Researcher: The binder covers a patch of strands and adjoining loops on a bacterial protein containing a glycosyl-hydrolase 97 C-terminal oligomerisation domain.

The target sequence is MPGSEIGEFAAYARRKGDTWFLTVMCGPQAKTIRVPLSFLGDGQYKAVLVRDKAGDDAAVEIEHVTHQRSDTLTMELRAGGGFLGRFSRPQ

The starting antibody Fv, numbered sequentially along each chain, is VH: EVQLLESGGGLEQPGGSLRLSCVVSGFTFSSADMNWVRQAPGKGLEWVAIIWYIFGTSYHADSVKGRFTISRDDSKNTLFLQMNNLRAEDTAVYYCTTLLQLGPDTIISFWGQGTLVTVSS VL: DIVMTQSPLSLPVSPGEPASISCRSTQSLLVNNLNFLDWYLQKPGQSPQLLIYLASNRASGVPDRFSGSGSGTYFTLKISRVEAEDFGVYYCVQHLHSPYTFGQGTKLEIK

Computed backbone of the complex, before any changes:
Amino acid sequence: MPGSEIGEFAAYARRKGDTWFLTVMCGPQAKTIRVPLSFLGDGQYKAVLVRDKAGDDAAVEIEHVTHQRSDTLTMELRAGGGFLGRFSRPQ
Amino acid sequence: EVQLLESGGGLEQPGGSLRLSCVVSGFTFSSADMNWVRQAPGKGLEWVAIIWYIFGTSYHADSVKGRFTISRDDSKNTLFLQMNNLRAEDTAVYYCTTLLQLGPDTIISFWGQGTLVTVSS
Amino acid sequence: DIVMTQSPLSLPVSPGEPASISCRSTQSLLVNNLNFLDWYLQKPGQSPQLLIYLASNRASGVPDRFSGSGSGTYFTLKISRVEAEDFGVYYCVQHLHSPYTFGQGTKLEIK
């Protein structure tokens, strides 16, 4: 059952078809967390990751990368910030 | 004071089952990732499984996948390892362990004393 | 799986001498300027204890004669002057990707 709310941040993973969506929302204190991708199925996924941009509270950074269920993401979350990920099968 | 207390080890036959427990105190169990690591007699360390607190999801080493199941009960501060279809190569000391992150680059590790599982015909 | 290879597997040393142990991974352990590589010591009859975390940080209570270095795929643990309590088996472990994997161990023993 993907998705949970944990202490001073909330992390949710939802599946639609073969695509997973990861949403992380940070509370009032900035923190660095590690989020496992063990909600993914076997094999490789194309990931589009959206992070807060360091030094600019209004900006985000977008990363295109390959991930698999054995991976763990390290996230630096600012107060009130977030992280988004979309994980789809190649092709 | 942090304590990780394993129990449930013993002698079992191939094909049998055992359930290991690890009772935890001294830190917030519900916010910790928990692991089982084993060590066969005279051999090195082998990671067995992890259960993460964030989604309650788990990952098992290929050598035990489909036979062992890691689980947790946060209301009892207890980590479990259900071990089914045991094999002689599962003979080892099983450690309950955690790696706690206190800050962006500050990590603390705790290990139990281990519980011995012997699988022998 | 990320394979961790330690060298040497056995290291005889006299007390007071330096020791150096290496660990190589089949994949880079560097993410966001952090190397997800730890070093453990297992003394005879004891559970493993953390010495160095994230390649180079000494764990609480670990003497400054222990130091870790390296990045990416190659890491080194050094003991500047081996003391009697340092003998045992040293393991590196990566915790970047599941399954977490240990090196084979390096037995530090009295020469």

Modeller: All structures and binding changes here are computed predictions, not observations.

Researcher: Does heavy-chain F55Q diminish predicted binding?

Modeller: Yes, greatly. Phe55 rests against target Ala11, Tyr12, Ala13, Val35 and Phe39, and with glutamine no reliable pose emerges. A polar amide probably suits this greasy patch poorly.

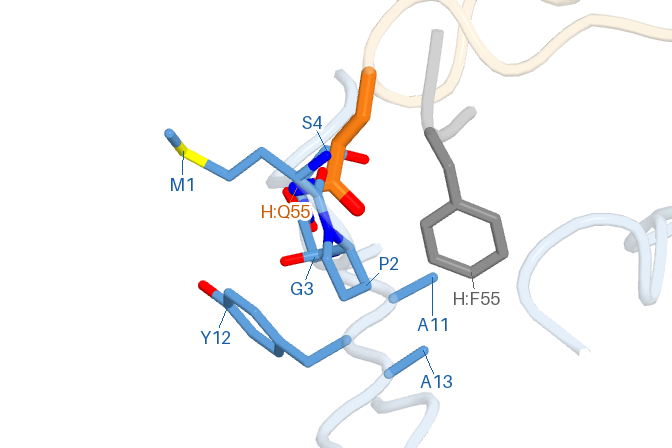
Heavy-chain F55Q overlaid on the earlier pose near target Ala11, Tyr12 and Ala13, with the old side chain gray, the new orange and target residues blue. Here and below, any dashes link polar atoms that lie close in one sampled model; the text counts only contacts that most of the models share.

Researcher: Is heavy-chain P104L with light-chain L34R likely to strengthen binding?

Modeller: Yes, likely, and this becomes the baseline. Neither original residue holds a steady contact. Both replacements reach target Thr32, and the arginine forms a salt bridge with target Glu76. Either mutation could be responsible.

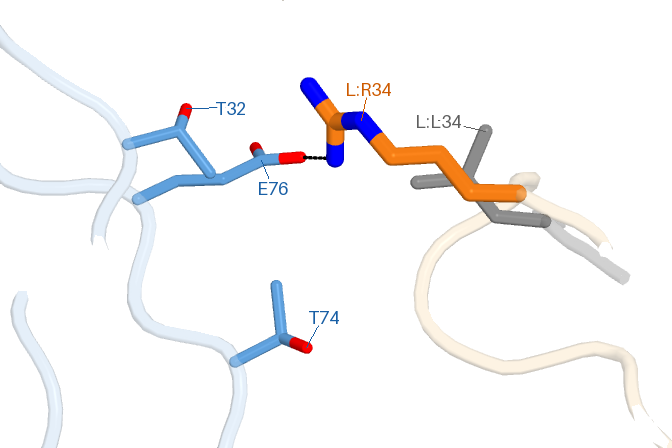
Light-chain L34R with target Thr32, Thr74 and Glu76.

Researcher: True or false: light-chain H97N/S98T is predicted to bind less tightly than the baseline.

Modeller: True. Position 97 trades packing on target Asp71 for a hydrogen bond to the target Thr72 backbone. Position 98 still bonds to target Ser70 but stops packing against it. The lost packing may outweigh the new bond.

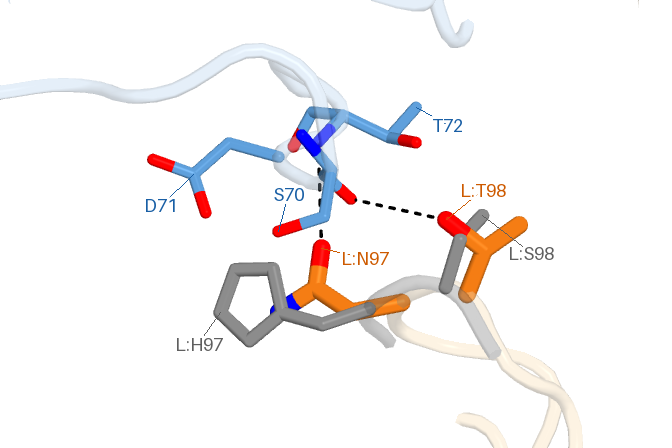
Light-chain H97N/S98T with target Ser70, Asp71 and Thr72.

Researcher: What consequence do heavy-chain W52V and light-chain L96E have?

Modeller: Predicted binding is about unchanged, so the baseline stays. The smaller valine keeps target Pro36 but loses Ser38. Position 96 swaps a backbone bond to target Arg34 for one to Thr72, while placing negative charge near Asp71. The pose shifts, and gains and losses may cancel.

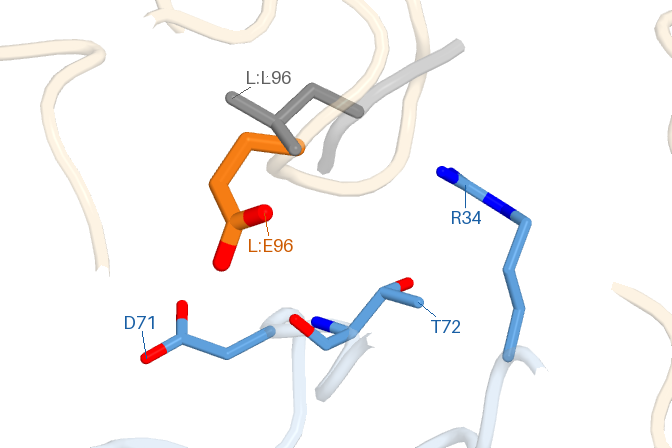
Light-chain L96E with target Arg34, Asp71 and Thr72.

Researcher: Does light-chain S98T alone improve complementarity?

Modeller: No, modelled binding worsens. The backbone bond to target Ser70 survives, but the packing there goes, and heavy-chain Thr57 and Tyr59 lose packing on target Ser38 and Arg69. Threonine's extra methyl may disturb the fit in this setting.

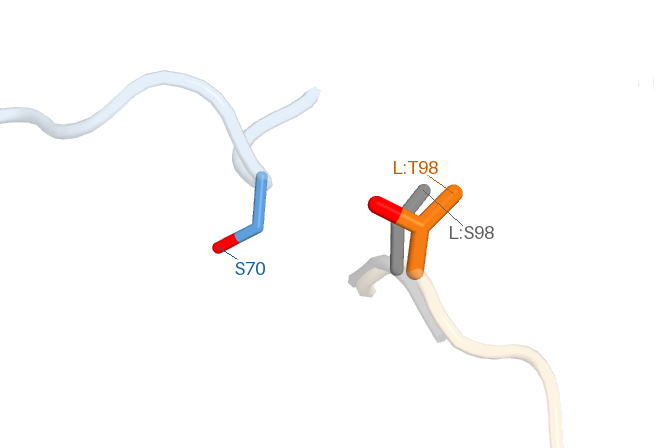
Light-chain S98T with target Ser70.

Researcher: Is heavy-chain S109F a predicted improvement?

Modeller: No, a large step backward, with no dependable pose. Ser109 has no steady target contact, so the interface offers no explanation. A bulky ring might disrupt its CDR-H3 loop.

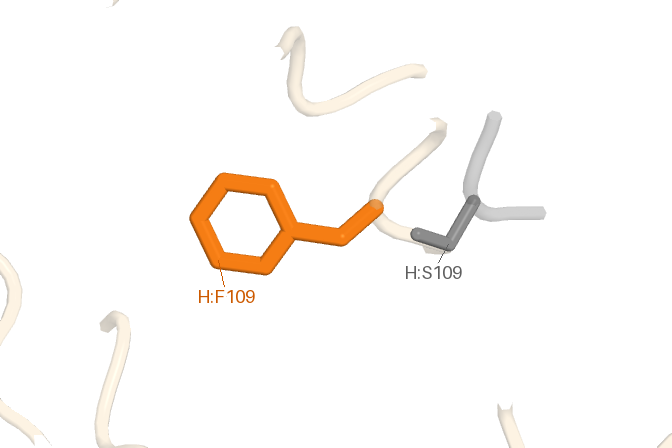
Heavy-chain S109F overlaid on the earlier pose, with no target residue close enough to draw.

Researcher: Does heavy-chain T57R diminish binding?

Modeller: Yes, sharply in the prediction, which finds no convincing pose. Thr57 packs against target Ser38 and hydrogen-bonds to it. A long, charged arginine probably cannot reproduce that close fit.

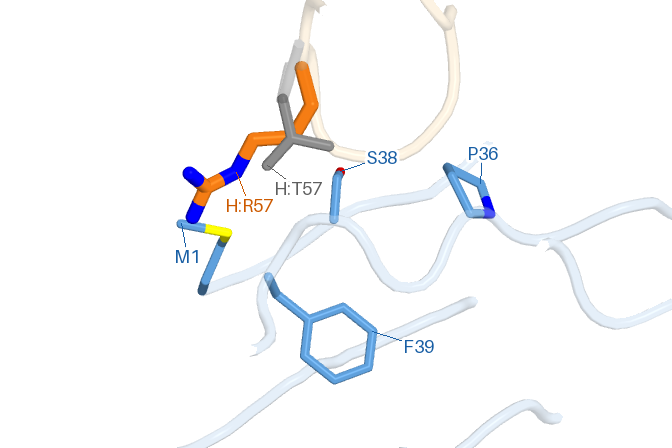
Heavy-chain T57R with target Pro36, Ser38 and Phe39.

Researcher: Is heavy-chain I54V with light-chain H97N/S98T likely to strengthen binding?

Modeller: No, it probably weakens it. Valine keeps isoleucine's contacts with target Phe9, Val35 and Pro36. Asn97 moves from target Asp71 to Ser70, Thr98 keeps only its backbone bond, and heavy-chain packing on target Ser38 and Arg69 falls away. The light-chain pair already fares worse without valine, whose own effect is unclear.

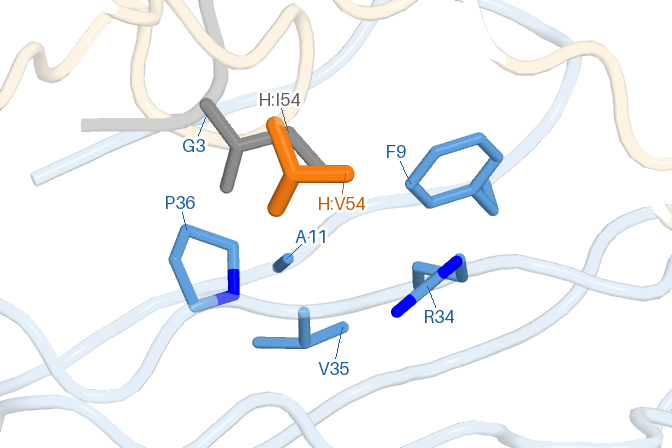
Heavy-chain I54V with target Phe9, Val35 and Pro36.

Researcher: True or false: heavy-chain F55D with light-chain F36L binds less tightly than the baseline.

Modeller: True, far less by prediction, and no pose is trustworthy. Light-chain Phe36 normally leans on target Arg34, while heavy-chain Phe55 occupies the hydrophobic patch, including target Leu22. Burying a charge there is the likelier problem, though the mutations are not separated.

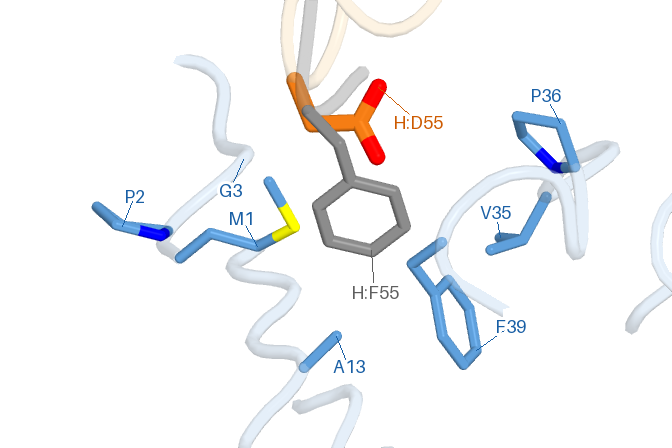
Heavy-chain F55D overlaid on the earlier pose near target Ala13, Val35, Pro36 and Phe39.

Researcher: What follows from heavy-chain Y53E/I54G?

Modeller: Predicted binding becomes much weaker, without a credible pose. Both original residues cover target Phe9, and Ile54 also meets Val35 and Pro36. A charged side chain and a glycine presumably strip away that nonpolar cover.

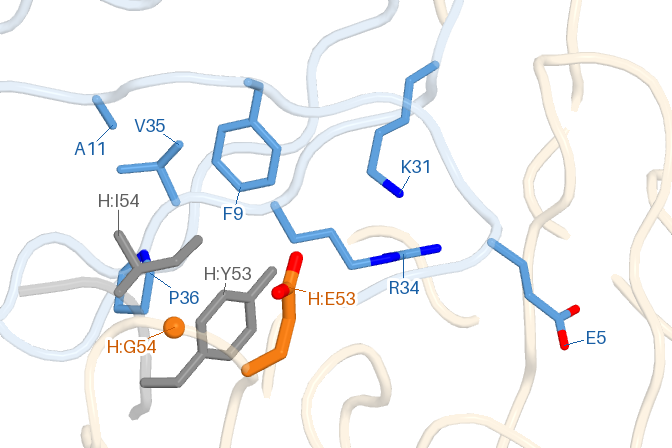
Heavy-chain Y53E/I54G with target Phe9, Val35 and Pro36.

Researcher: Does heavy-chain W52H with light-chain F36L/S98T improve complementarity?

Modeller: Yes, predicted binding improves, making this the baseline. His52 keeps target Pro36 and exchanges Ser38 for Thr72. Leu36 lets go of target Arg34, which forms a salt bridge with heavy-chain Asp33 in the shifted pose. Thr98 retains its backbone bond to target Ser70. Smaller side chains may let the binder reseat, but no single mutation can take credit.

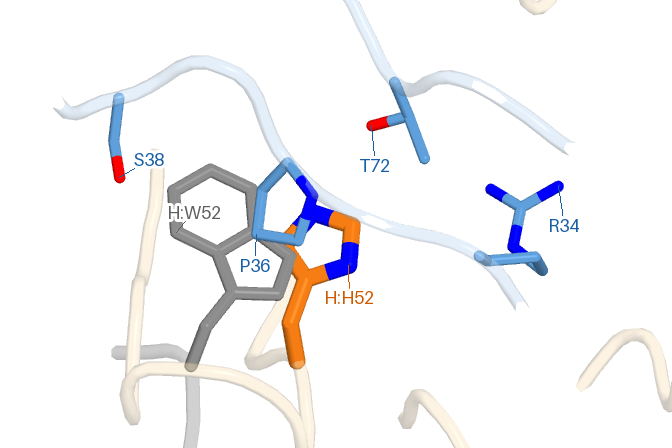
Heavy-chain W52H with target Arg34, Pro36, Ser38 and Thr72.

Researcher: Is light-chain N57K a predicted improvement?

Modeller: No, a step backward. Neither residue steadily touches the target, so any effect seems indirect. Heavy-chain Gln101 and Leu104 lose target Thr74, among other rearrangements, but the cause is unclear.

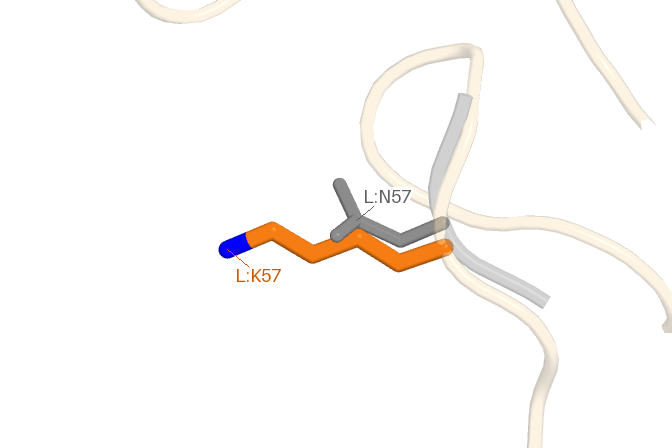
Light-chain N57K, with no target residue close enough to draw.

Researcher: Does heavy-chain F55V/G103L diminish predicted binding?

Modeller: Yes. Valine gives up target Ala11, Val35, Pro36 and Phe39, merely grazing Met1, and the pose moves. Leu103, like glycine, only brushes target Thr32. Alongside the glutamine and aspartate designs, this suggests position 55 needs bulk as well as hydrophobicity.

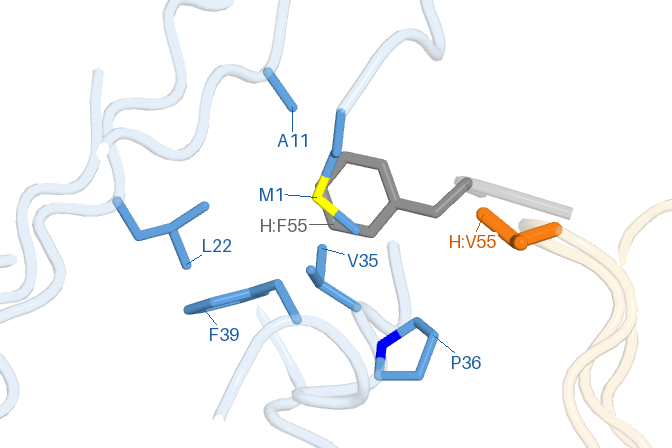
Heavy-chain F55V with target Met1, Ala11, Val35, Pro36 and Phe39.

Researcher: Is light-chain H97W likely to strengthen binding?

Modeller: No, it probably weakens it greatly, and the pose becomes uncertain. In this baseline, His97 touches target Gln68 and hydrogen-bonds to Asp71. Tryptophan may be too large for that polar loop.

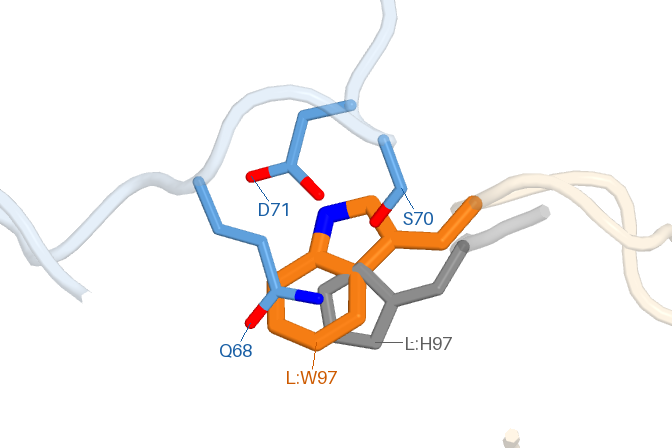
Light-chain H97W overlaid on the earlier pose near target Gln68, Ser70 and Asp71.

Researcher: True or false: heavy-chain Y53F/Y59F binds less tightly than the baseline.

Modeller: True, with a large predicted loss. The rings still meet target Phe9 and Ser70 respectively, but position 59 loses its hydrogen bond to the target Arg69 backbone. The pose shifts, and the heavy-chain Asp33 salt bridge breaks. The Tyr59 hydroxyl may be an anchor, although both hydroxyls go together.

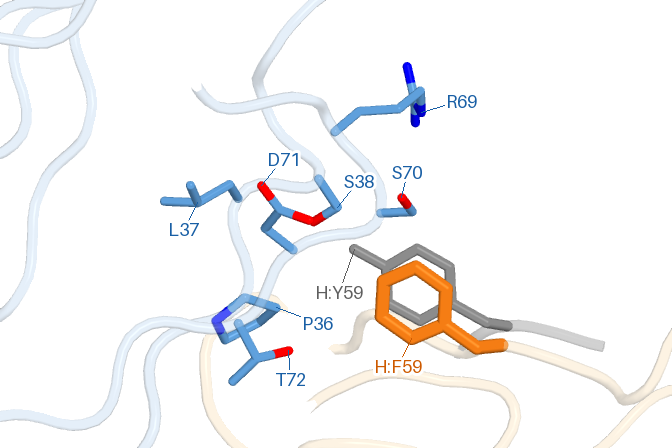
Heavy-chain Y59F with target Pro36, Arg69 and Ser70.

Researcher: What consequence does light-chain H97N alone have?

Modeller: Predicted binding becomes stronger, and the mutation is kept. Asparagine leaves target Gln68 and Asp71 to bond with the Thr72 backbone. Heavy-chain Gln101 and Gly103 gain contacts with target Thr32, although heavy-chain Asp33 loses its salt bridge. Asn97 with Thr98 fares worse in earlier designs, so its benefit may depend on the shifted pose accompanying heavy-chain His52 and light-chain Leu36.

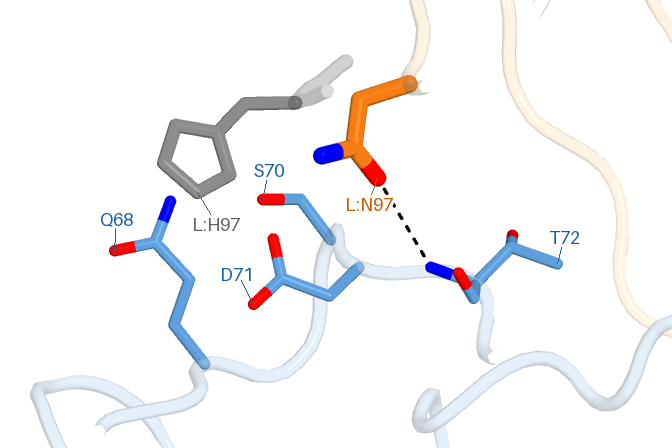
Light-chain H97N with target Gln68, Ser70, Asp71 and Thr72.

Researcher: Which design is best overall?

Modeller: This last one, carrying heavy-chain W52H/P104L and light-chain L34R/F36L/H97N/S98T. It is predicted to bind far better than the start, with moderate confidence in the interface.

Its sequence is VH: EVQLLESGGGLEQPGGSLRLSCVVSGFTFSSADMNWVRQAPGKGLEWVAIIHYIFGTSYHADSVKGRFTISRDDSKNTLFLQMNNLRAEDTAVYYCTTLLQLGLDTIISFWGQGTLVTVSS VL: DIVMTQSPLSLPVSPGEPASISCRSTQSLLVNNRNLLDWYLQKPGQSPQLLIYLASNRASGVPDRFSGSGSGTYFTLKISRVEAEDFGVYYCVQHLNTPYTFGQGTKLEIK

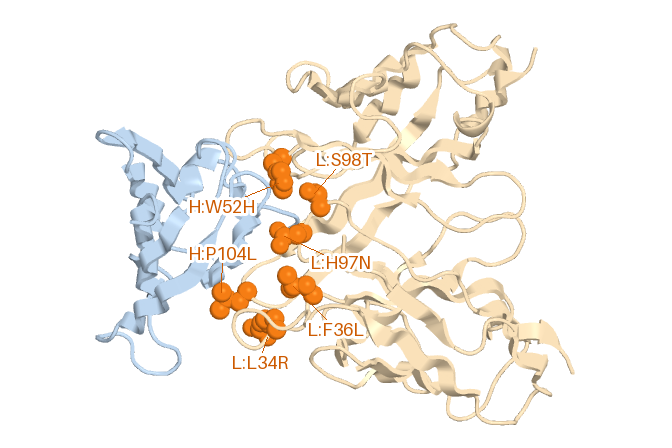
The final complex, with the target pale blue, the binder pale orange and changed side chains as orange spheres.

Researcher: What does this target want from a binder?

Modeller: The predictions favor hydrophobic cover over target Phe9, Ala11, Leu22, Val35, Pro36 and Phe39, supplied by heavy-chain Tyr53, Ile54 and especially the large ring of Phe55. Beside it, they favor hydrogen bonds from compact heavy-chain Thr57 to target Ser38, from heavy-chain Tyr59 to the target Arg69 backbone and, in the final setting, from light-chain Asn97 to the target Thr72 backbone. Around target Thr32 and Glu76, they favor nonpolar heavy-chain Leu104 together with positively charged light-chain Arg34.

They disfavor small, polar or charged residues at heavy-chain 55, stripping the cover at heavy-chain 53 and 54, and removing both hydroxyls at heavy-chain 53 and 59. They also disfavor the bulky replacements at heavy-chain 57 and 109 and light-chain 97, and lysine at light-chain 57.